Designing a minibinder against L-2,4-diaminobutyric acid acetyltransferase

The target is L-2,4-diaminobutyric acid acetyltransferase from Actinomycetota, an enzyme of ectoine biosynthesis. Its site centres on a helix bearing Tyr34, Ala35, Leu38, Trp39, Asp42 and Phe43, flanked by the strand residues Tyr65 and Trp77 and by loops carrying Ser32, Pro68 and Glu154.

Target sequence: MPDEIEIRSPTMDDGAAMWRLAAAAGELDVNSSYAYLLWCRDFSATSVVAVAPDGTGLAGFITGYMRPDDPSVLLVWQVAVSPEHRRKGIAAAMLDEMVAVSARHGGTHLETTVTPGNVPSRAMFAALAERHSAQSLESELMVSGHFPDAHEPERLIRMGPFR

The starting design is an 86-residue minibinder that meets this site with its third and fourth helices.

Starting sequence: MKEELKEMLKEAWKTFEEGNLLETAEQLEEVVKELSKIMKSESVKMLLKLAKEYKKEVEKTGKGFRQIIMLMIMIEIMIQRLINKQ

Predicted complex (target, then binder):
Amino acid sequence: MPDEIEIRSPTMDDGAAMWRLAAAAGELDVNSSYAYLLWCRDFSATSVVAVAPDGTGLAGFITGYMRPDDPSVLLVWQVAVSPEHRRKGIAAAMLDEMVAVSARHGGTHLETTVTPGNVPSRAMFAALAERHSAQSLESELMVSGHFPDAHEPERLIRMGPFR
Amino acid sequence: MKEELKEMLKEAWKTFEEGNLLETAEQLEEVVKELSKIMKSESVKMLLKLAKEYKKEVEKTGKGFRQIIMLMIMIEIMIQRLINKQ
């Protein structure tokens, strides 16, 4: 991974770029542009962006929050990497920073939700847990009956403790 | 007032779990409207626009399940932050 990749908290100036990146990634549920502005304004302390070293804008982002019901856990909501910057270790670098972000907020665990068929995301989080020698526990969170469309059930992955 | 917001959001979660996505969206708009009476901020203005947008999307398509979840989470965190500032 290039030494020049900058990983930092988002600012309001990042909102439009995050929205465009989510749309370009093609596999995320794309949210309203207002949602990304709120992430940049009110949830920035638990989120990150990766800035491309070549000046082309954002290479990726992660949105996240400390769970209100369990502040020891940072929930990772979305991970996105620009198609032009894939296979460069950017997602791994951002996730490593989210572990540090969680620790700075008193967290010891990360959580995310994935569908059983999302093999790339499941592999990414498994690798994160392995790199940090953390345990990974999977449980049922949302069943397909909760989705009015034919959405696959969502599984909760809890990773930790992180050192 | 802050306790009332928490109870309204809890009721919206129950409606969501029962599978009534449109009623959930309507309840969430009401929560944000009540929040806007307490907080006069750009964040709450944007949140209200988001709630109205998602309600319209649910009315039109019957879809937006994950957007409604995200909206509930954002509202919960904002209410918790309001409480913590006291």

Every structure and every effect on binding described here is computed, not measured. Each step makes several replacements in the binder and is compared with the working design, the best one so far, which changes only when a step improves on it.

The first step combines I69V and E76Y in the fourth helix. Ile69 rests on the target's Trp77, while Glu76 touches its Pro68 and lies near the like charge of its Asp69. The predicted effect is negative. The variant cannot be placed reliably on the target, so its contacts are unknown, but valine may be too short to reach the tryptophan.

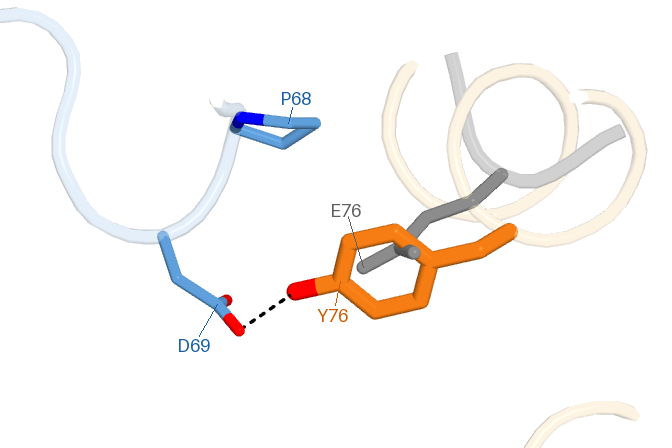
E76Y near the target's Pro68 and Asp69, with the old side chain in gray, the new one in orange and target residues in blue. Dashes in these pictures mark polar contacts in a single prediction; the description keeps to bonds found in a majority of the models.

Next come K49R and R66Q. Lys49, in the third helix, leans on the target's Tyr34, and Arg66, in the fourth, forms salt bridges with its Asp29 and Glu154. This variant is expected to be a weaker binder. Its pose is uncertain, though uncharged glutamine could not keep those salt bridges.

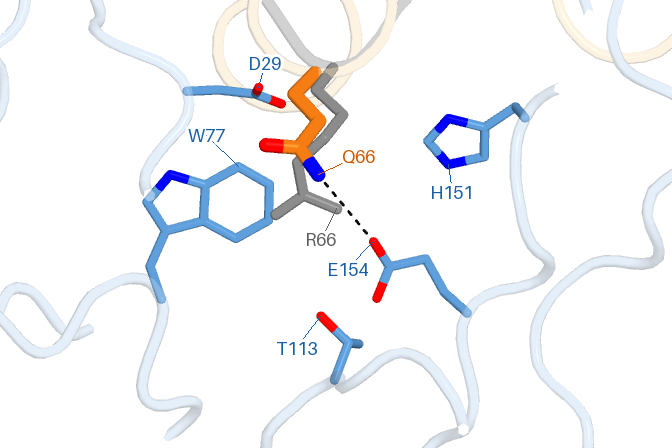
R66Q with the target's Asp29, Trp77 and Glu154.

G62I changes a loop glycine with no lasting target contact, and I77V shortens a fourth-helix residue nestled against the target's Phe43, Tyr65 and Pro68. The pair is predicted to be deleterious, and no dependable pose emerges. Valine may underfill that hydrophobic patch, or the loop may need glycine's flexibility.

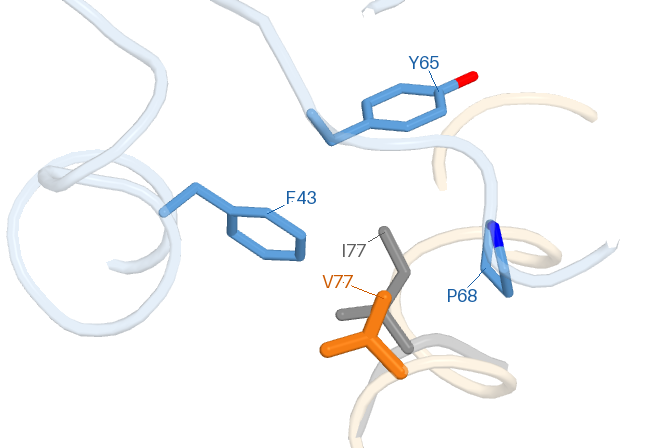
I77V beside the target's Phe43, Tyr65 and Pro68.

The following step takes the same isoleucine off those three rings with I77A and adds M78Q, where the methionine touches the target's Asp42. Here the modelled interface deteriorates, leaving the binder's position unclear. Both replacements remove nonpolar surface, a plausible cause.

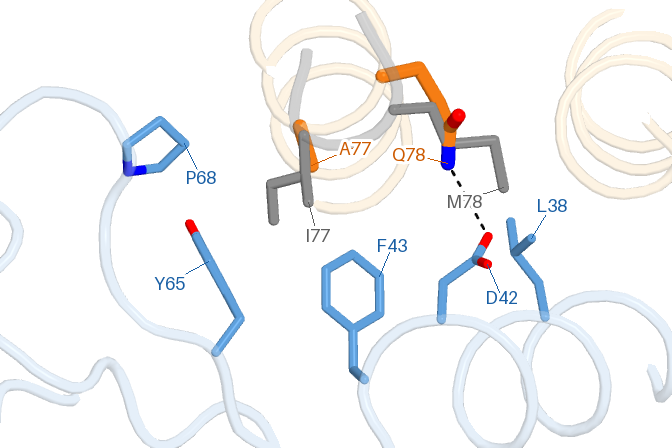
I77A and M78Q among the target's Asp42, Phe43, Tyr65 and Pro68.

K49R returns, now with L50S. Both old residues lie against the target's Tyr34, and Leu50 also covers its Ala35. The predicted effect is strongly negative, with no trustworthy pose. Since K49R did less damage with a different partner, suspicion falls on serine, which is small and polar for this hydrophobic face.

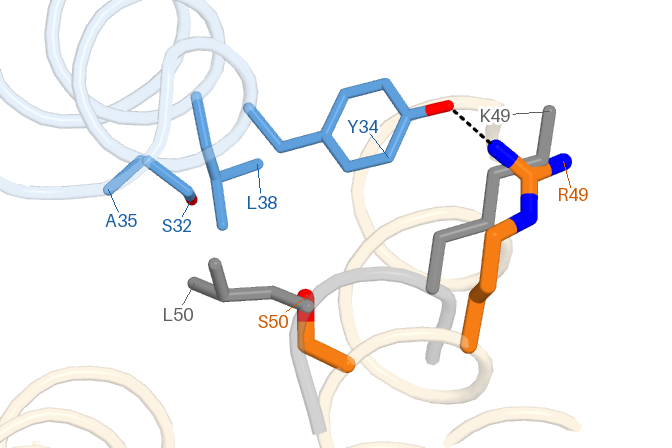
L50S and K49R by the target's Tyr34, Ala35 and Leu38.

R66K and R81N replace two fourth-helix arginines, the first paired with the target's Asp29 and Glu154, the second hydrogen bonded to the backbone of its Asp42. A weaker binder is expected, and the placement is doubtful. Lysine keeps the charge, so arginine's reach and broad hydrogen-bonding head may be what matters at one or both positions.

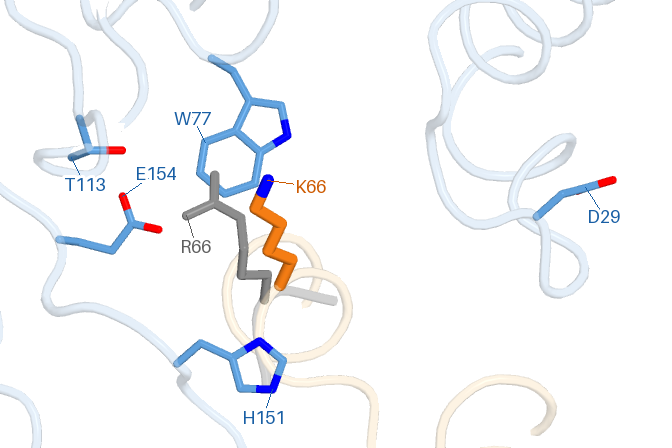
R66K with the target's Asp29, Trp77 and Glu154.

Also in the fourth helix, F65H alters a ring lying on the target's Phe147 and Pro148, and M74R alters a side chain set among its Leu38, Trp39 and Phe43. The modelled interface deteriorates sharply. No convincing complex forms, and the likeliest reason is the cost of burying a charge in that hydrophobic cluster, though histidine may contribute.

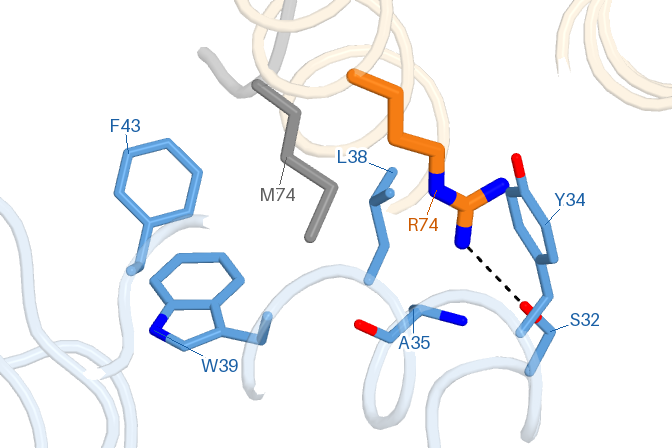
M74R facing the target's Leu38, Trp39 and Phe43.

M46R is then paired with Q67A. Met46, in the third helix, sits on the target's Leu37 and Leu38, whereas Gln67, in the fourth, only grazes its Val30 and Asn31. Together they are predicted to be highly deleterious, and the pose is unresolved. Arginine probably suits the leucines poorly, and the target's nearby Arg41 could repel it.

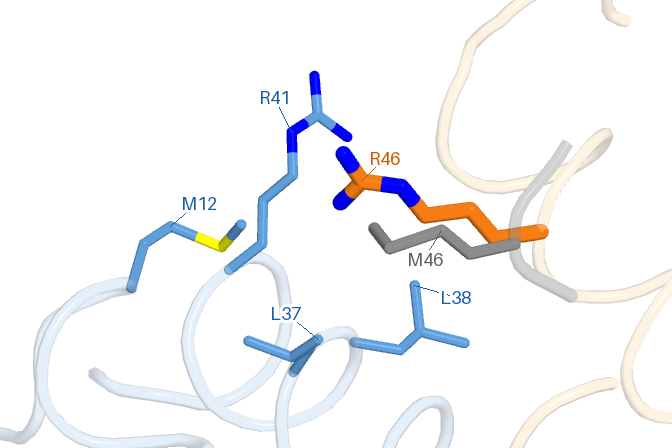
M46R near the target's Leu37, Leu38 and Arg41.

M46L and L50I act on the third helix, where Met46 meets the target's Leu37 and Leu38, and Leu50 its Tyr34 and Ala35. The result is expected to be a stronger binder and becomes the working design. Both positions keep their partners, while Leu46 adds Tyr34 and Ile50 adds Leu38, suggesting that these branched side chains fit the target helix more snugly. Elsewhere, the binder's Glu53 settles against the target's Ser32, and its Phe65 leaves the target's Pro148.

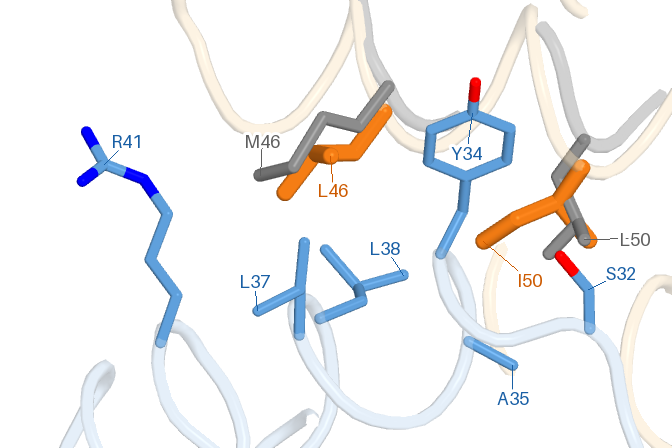
M46L and L50I against the target's Tyr34, Ala35, Leu37 and Leu38.

The next step combines L46M, G64A and E76R. Leu46 touches the target's Tyr34, Leu37 and Leu38, Gly64 is a loop residue without a steady partner, and Glu76 touches the target's Pro68. The predicted effect is negative, so the working design stays. Met46 loses Tyr34, Ala64 gains nothing, and Arg76 trades Pro68 for a salt bridge with the target's Asp69. The lost packing may outweigh the new charge pair.

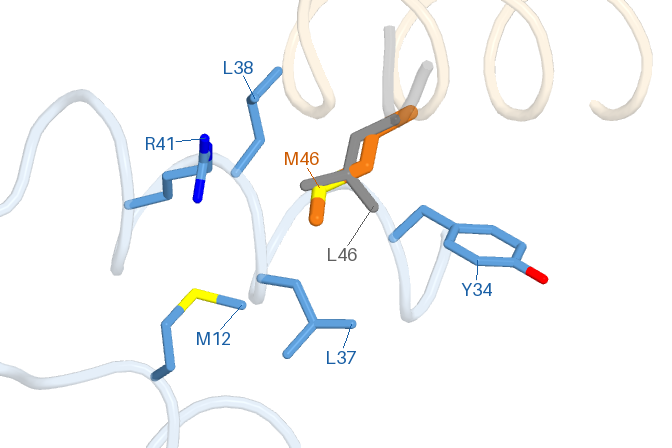
L46M with the target's Tyr34, Leu37 and Leu38.

E53R and R81M change two hydrogen-bonding residues: Glu53 in the third helix bonds to the target's Ser32, and Arg81 to the backbone of its Asp42. This variant is expected to be a much weaker binder, with no settled pose. Methionine cannot supply arginine's hydrogen bond, and the charge reversal at 53 may disrupt the other.

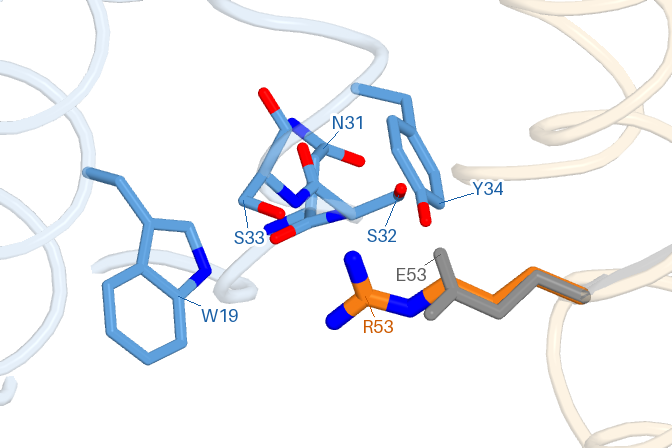
E53R near the target's Ser32 and Tyr34, with the variant laid onto the earlier design's pose.

Now E53D shortens that glutamate on the target's Ser32, and M70Q replaces a fourth-helix methionine that by now touches the target's Asn31, Ala35, Trp39 and Trp77. The modelled interface improves, and both replacements join the working design. Asp53 keeps the hydrogen bond and packing with Ser32, while Gln70 retains only the tryptophans. The contacts do not explain the gain, although a shorter acid might hold the serine with less loss of flexibility.

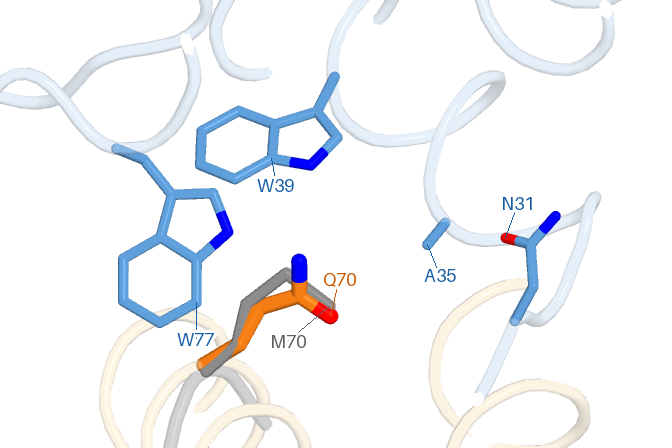
M70Q among the target's Asn31, Ala35, Trp39 and Trp77.

E57Q, I69L and M78L follow. Glu57, in the third helix, has no regular partner, Ile69 lies on the target's Trp77, and Met78 on its Asp42. The combination is predicted to be beneficial and is carried forward. Gln57 reaches the target's Val30, and both leucines keep their predecessors' contacts. Dropping a negative charge may ease the approach to the loop bearing the target's Asp29, but no one replacement can be credited.

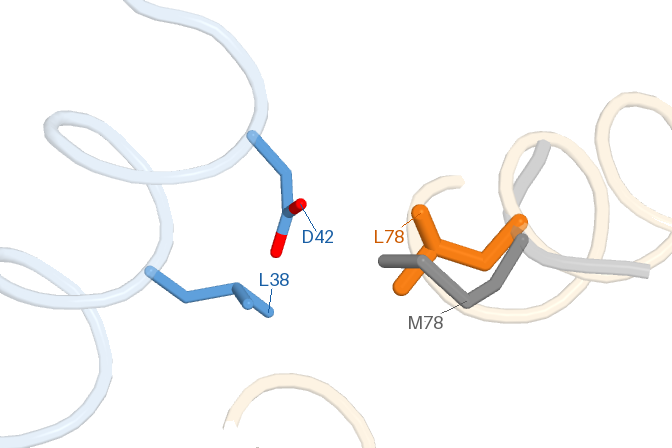
M78L beside the target's Leu38 and Asp42.

In the first helix, F16V and E17K change residues that just brush the target's Met142 and His146, respectively. They are predicted to be neutral and are not kept. Val16 loses its light contact and Lys17 remains marginal, as befits the rim of an interface. The binder's Asp53 and Tyr54 gain contacts around the target's Asn31, Ser32 and Tyr34, with no net benefit.

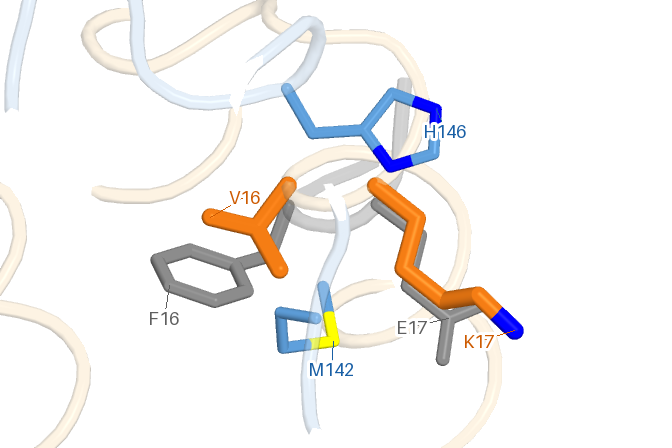
E17K and F16V near the target's Met142 and His146.

Another step makes S43D, K49M and R66T. Ser43, in the third helix, hydrogen bonds to the target's Arg41 and Asp42, and Lys49 leans on its Tyr34. Arg66 now lies along the target's Trp77, bonding to that residue's backbone and to Thr113 while pairing with Glu154. The predicted effect is severely negative, and the pose cannot be trusted. Asp43 could be repelled by Asp42, and threonine is too short to rebuild the arginine's network.

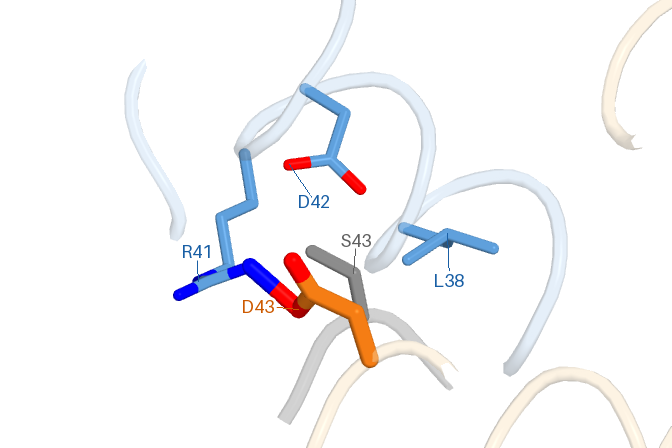
S43D next to the target's Arg41 and Asp42.

L47V, I50P and E76Q alter a leucine on the target's Leu38, an isoleucine spanning its Tyr34, Ala35 and Leu38, and a glutamate on its Pro68. The modelled interface deteriorates greatly, with no credible pose. Proline probably distorts the third helix just where it meets the target.

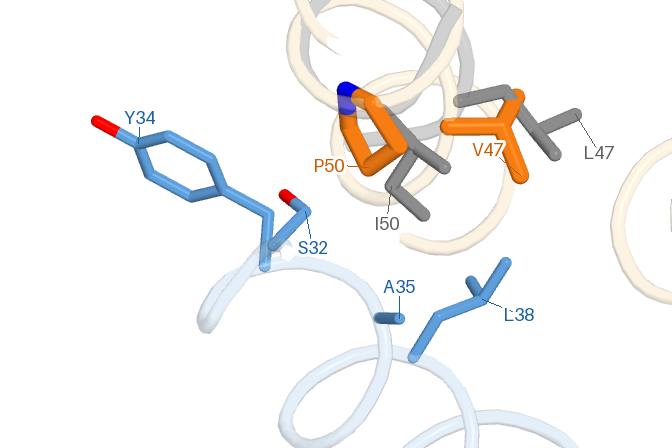
I50P and L47V by the target's Tyr34, Ala35 and Leu38, with the variant laid onto the earlier design's pose.

The best design overall carries M46L, L50I, E53D, E57Q, I69L, M70Q and M78L. It is expected to be a much stronger binder than the starting design, and its interface is modelled with confidence.

Final sequence: MKEELKEMLKEAWKTFEEGNLLETAEQLEEVVKELSKIMKSESVKLLLKIAKDYKKQVEKTGKGFRQILQLMIMIEILIQRLINKQ

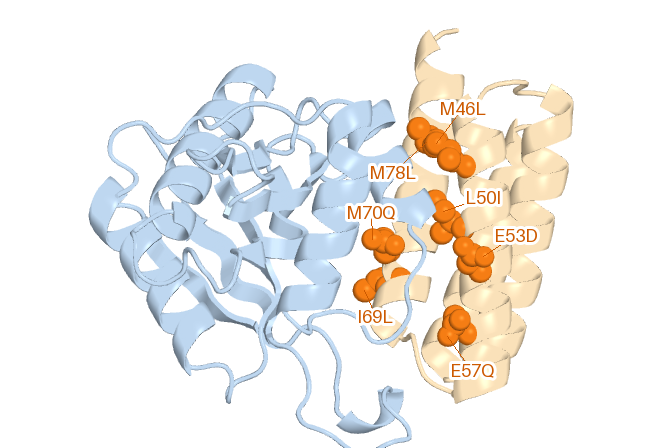
The final complex, with the target in pale blue, the binder in pale orange and side chains that differ from the start as orange spheres.

Because replacements came in groups, the lessons for single positions are inferences. The predictions favor a hydrophobic core, with the binder's Leu46, Leu47 and Ile50 covering the target helix around Tyr34 and Leu38, and its Met74 and Ile77 filling the surface from Trp39 and Phe43 to Tyr65 and Pro68. Leucine suits binder positions 69 and 78, and glutamine suits 70, against the target's tryptophans.

Around that core, they favor specific polar partners on the binder: Ser43 for the target's Arg41 and Asp42, Asp53 for Ser32, uncharged Gln57 by Val30, Arg66 for Trp77, Thr113 and Glu154, and Arg81 for the backbone of Asp42. Lys49 and Glu76 are best left alone, as no variant changing them came out ahead. The predictions argue against arginine at 46, 53 or 74, serine or proline at 50, aspartate at 43, smaller side chains at 69 or 77, and giving up the arginine at 66 or 81.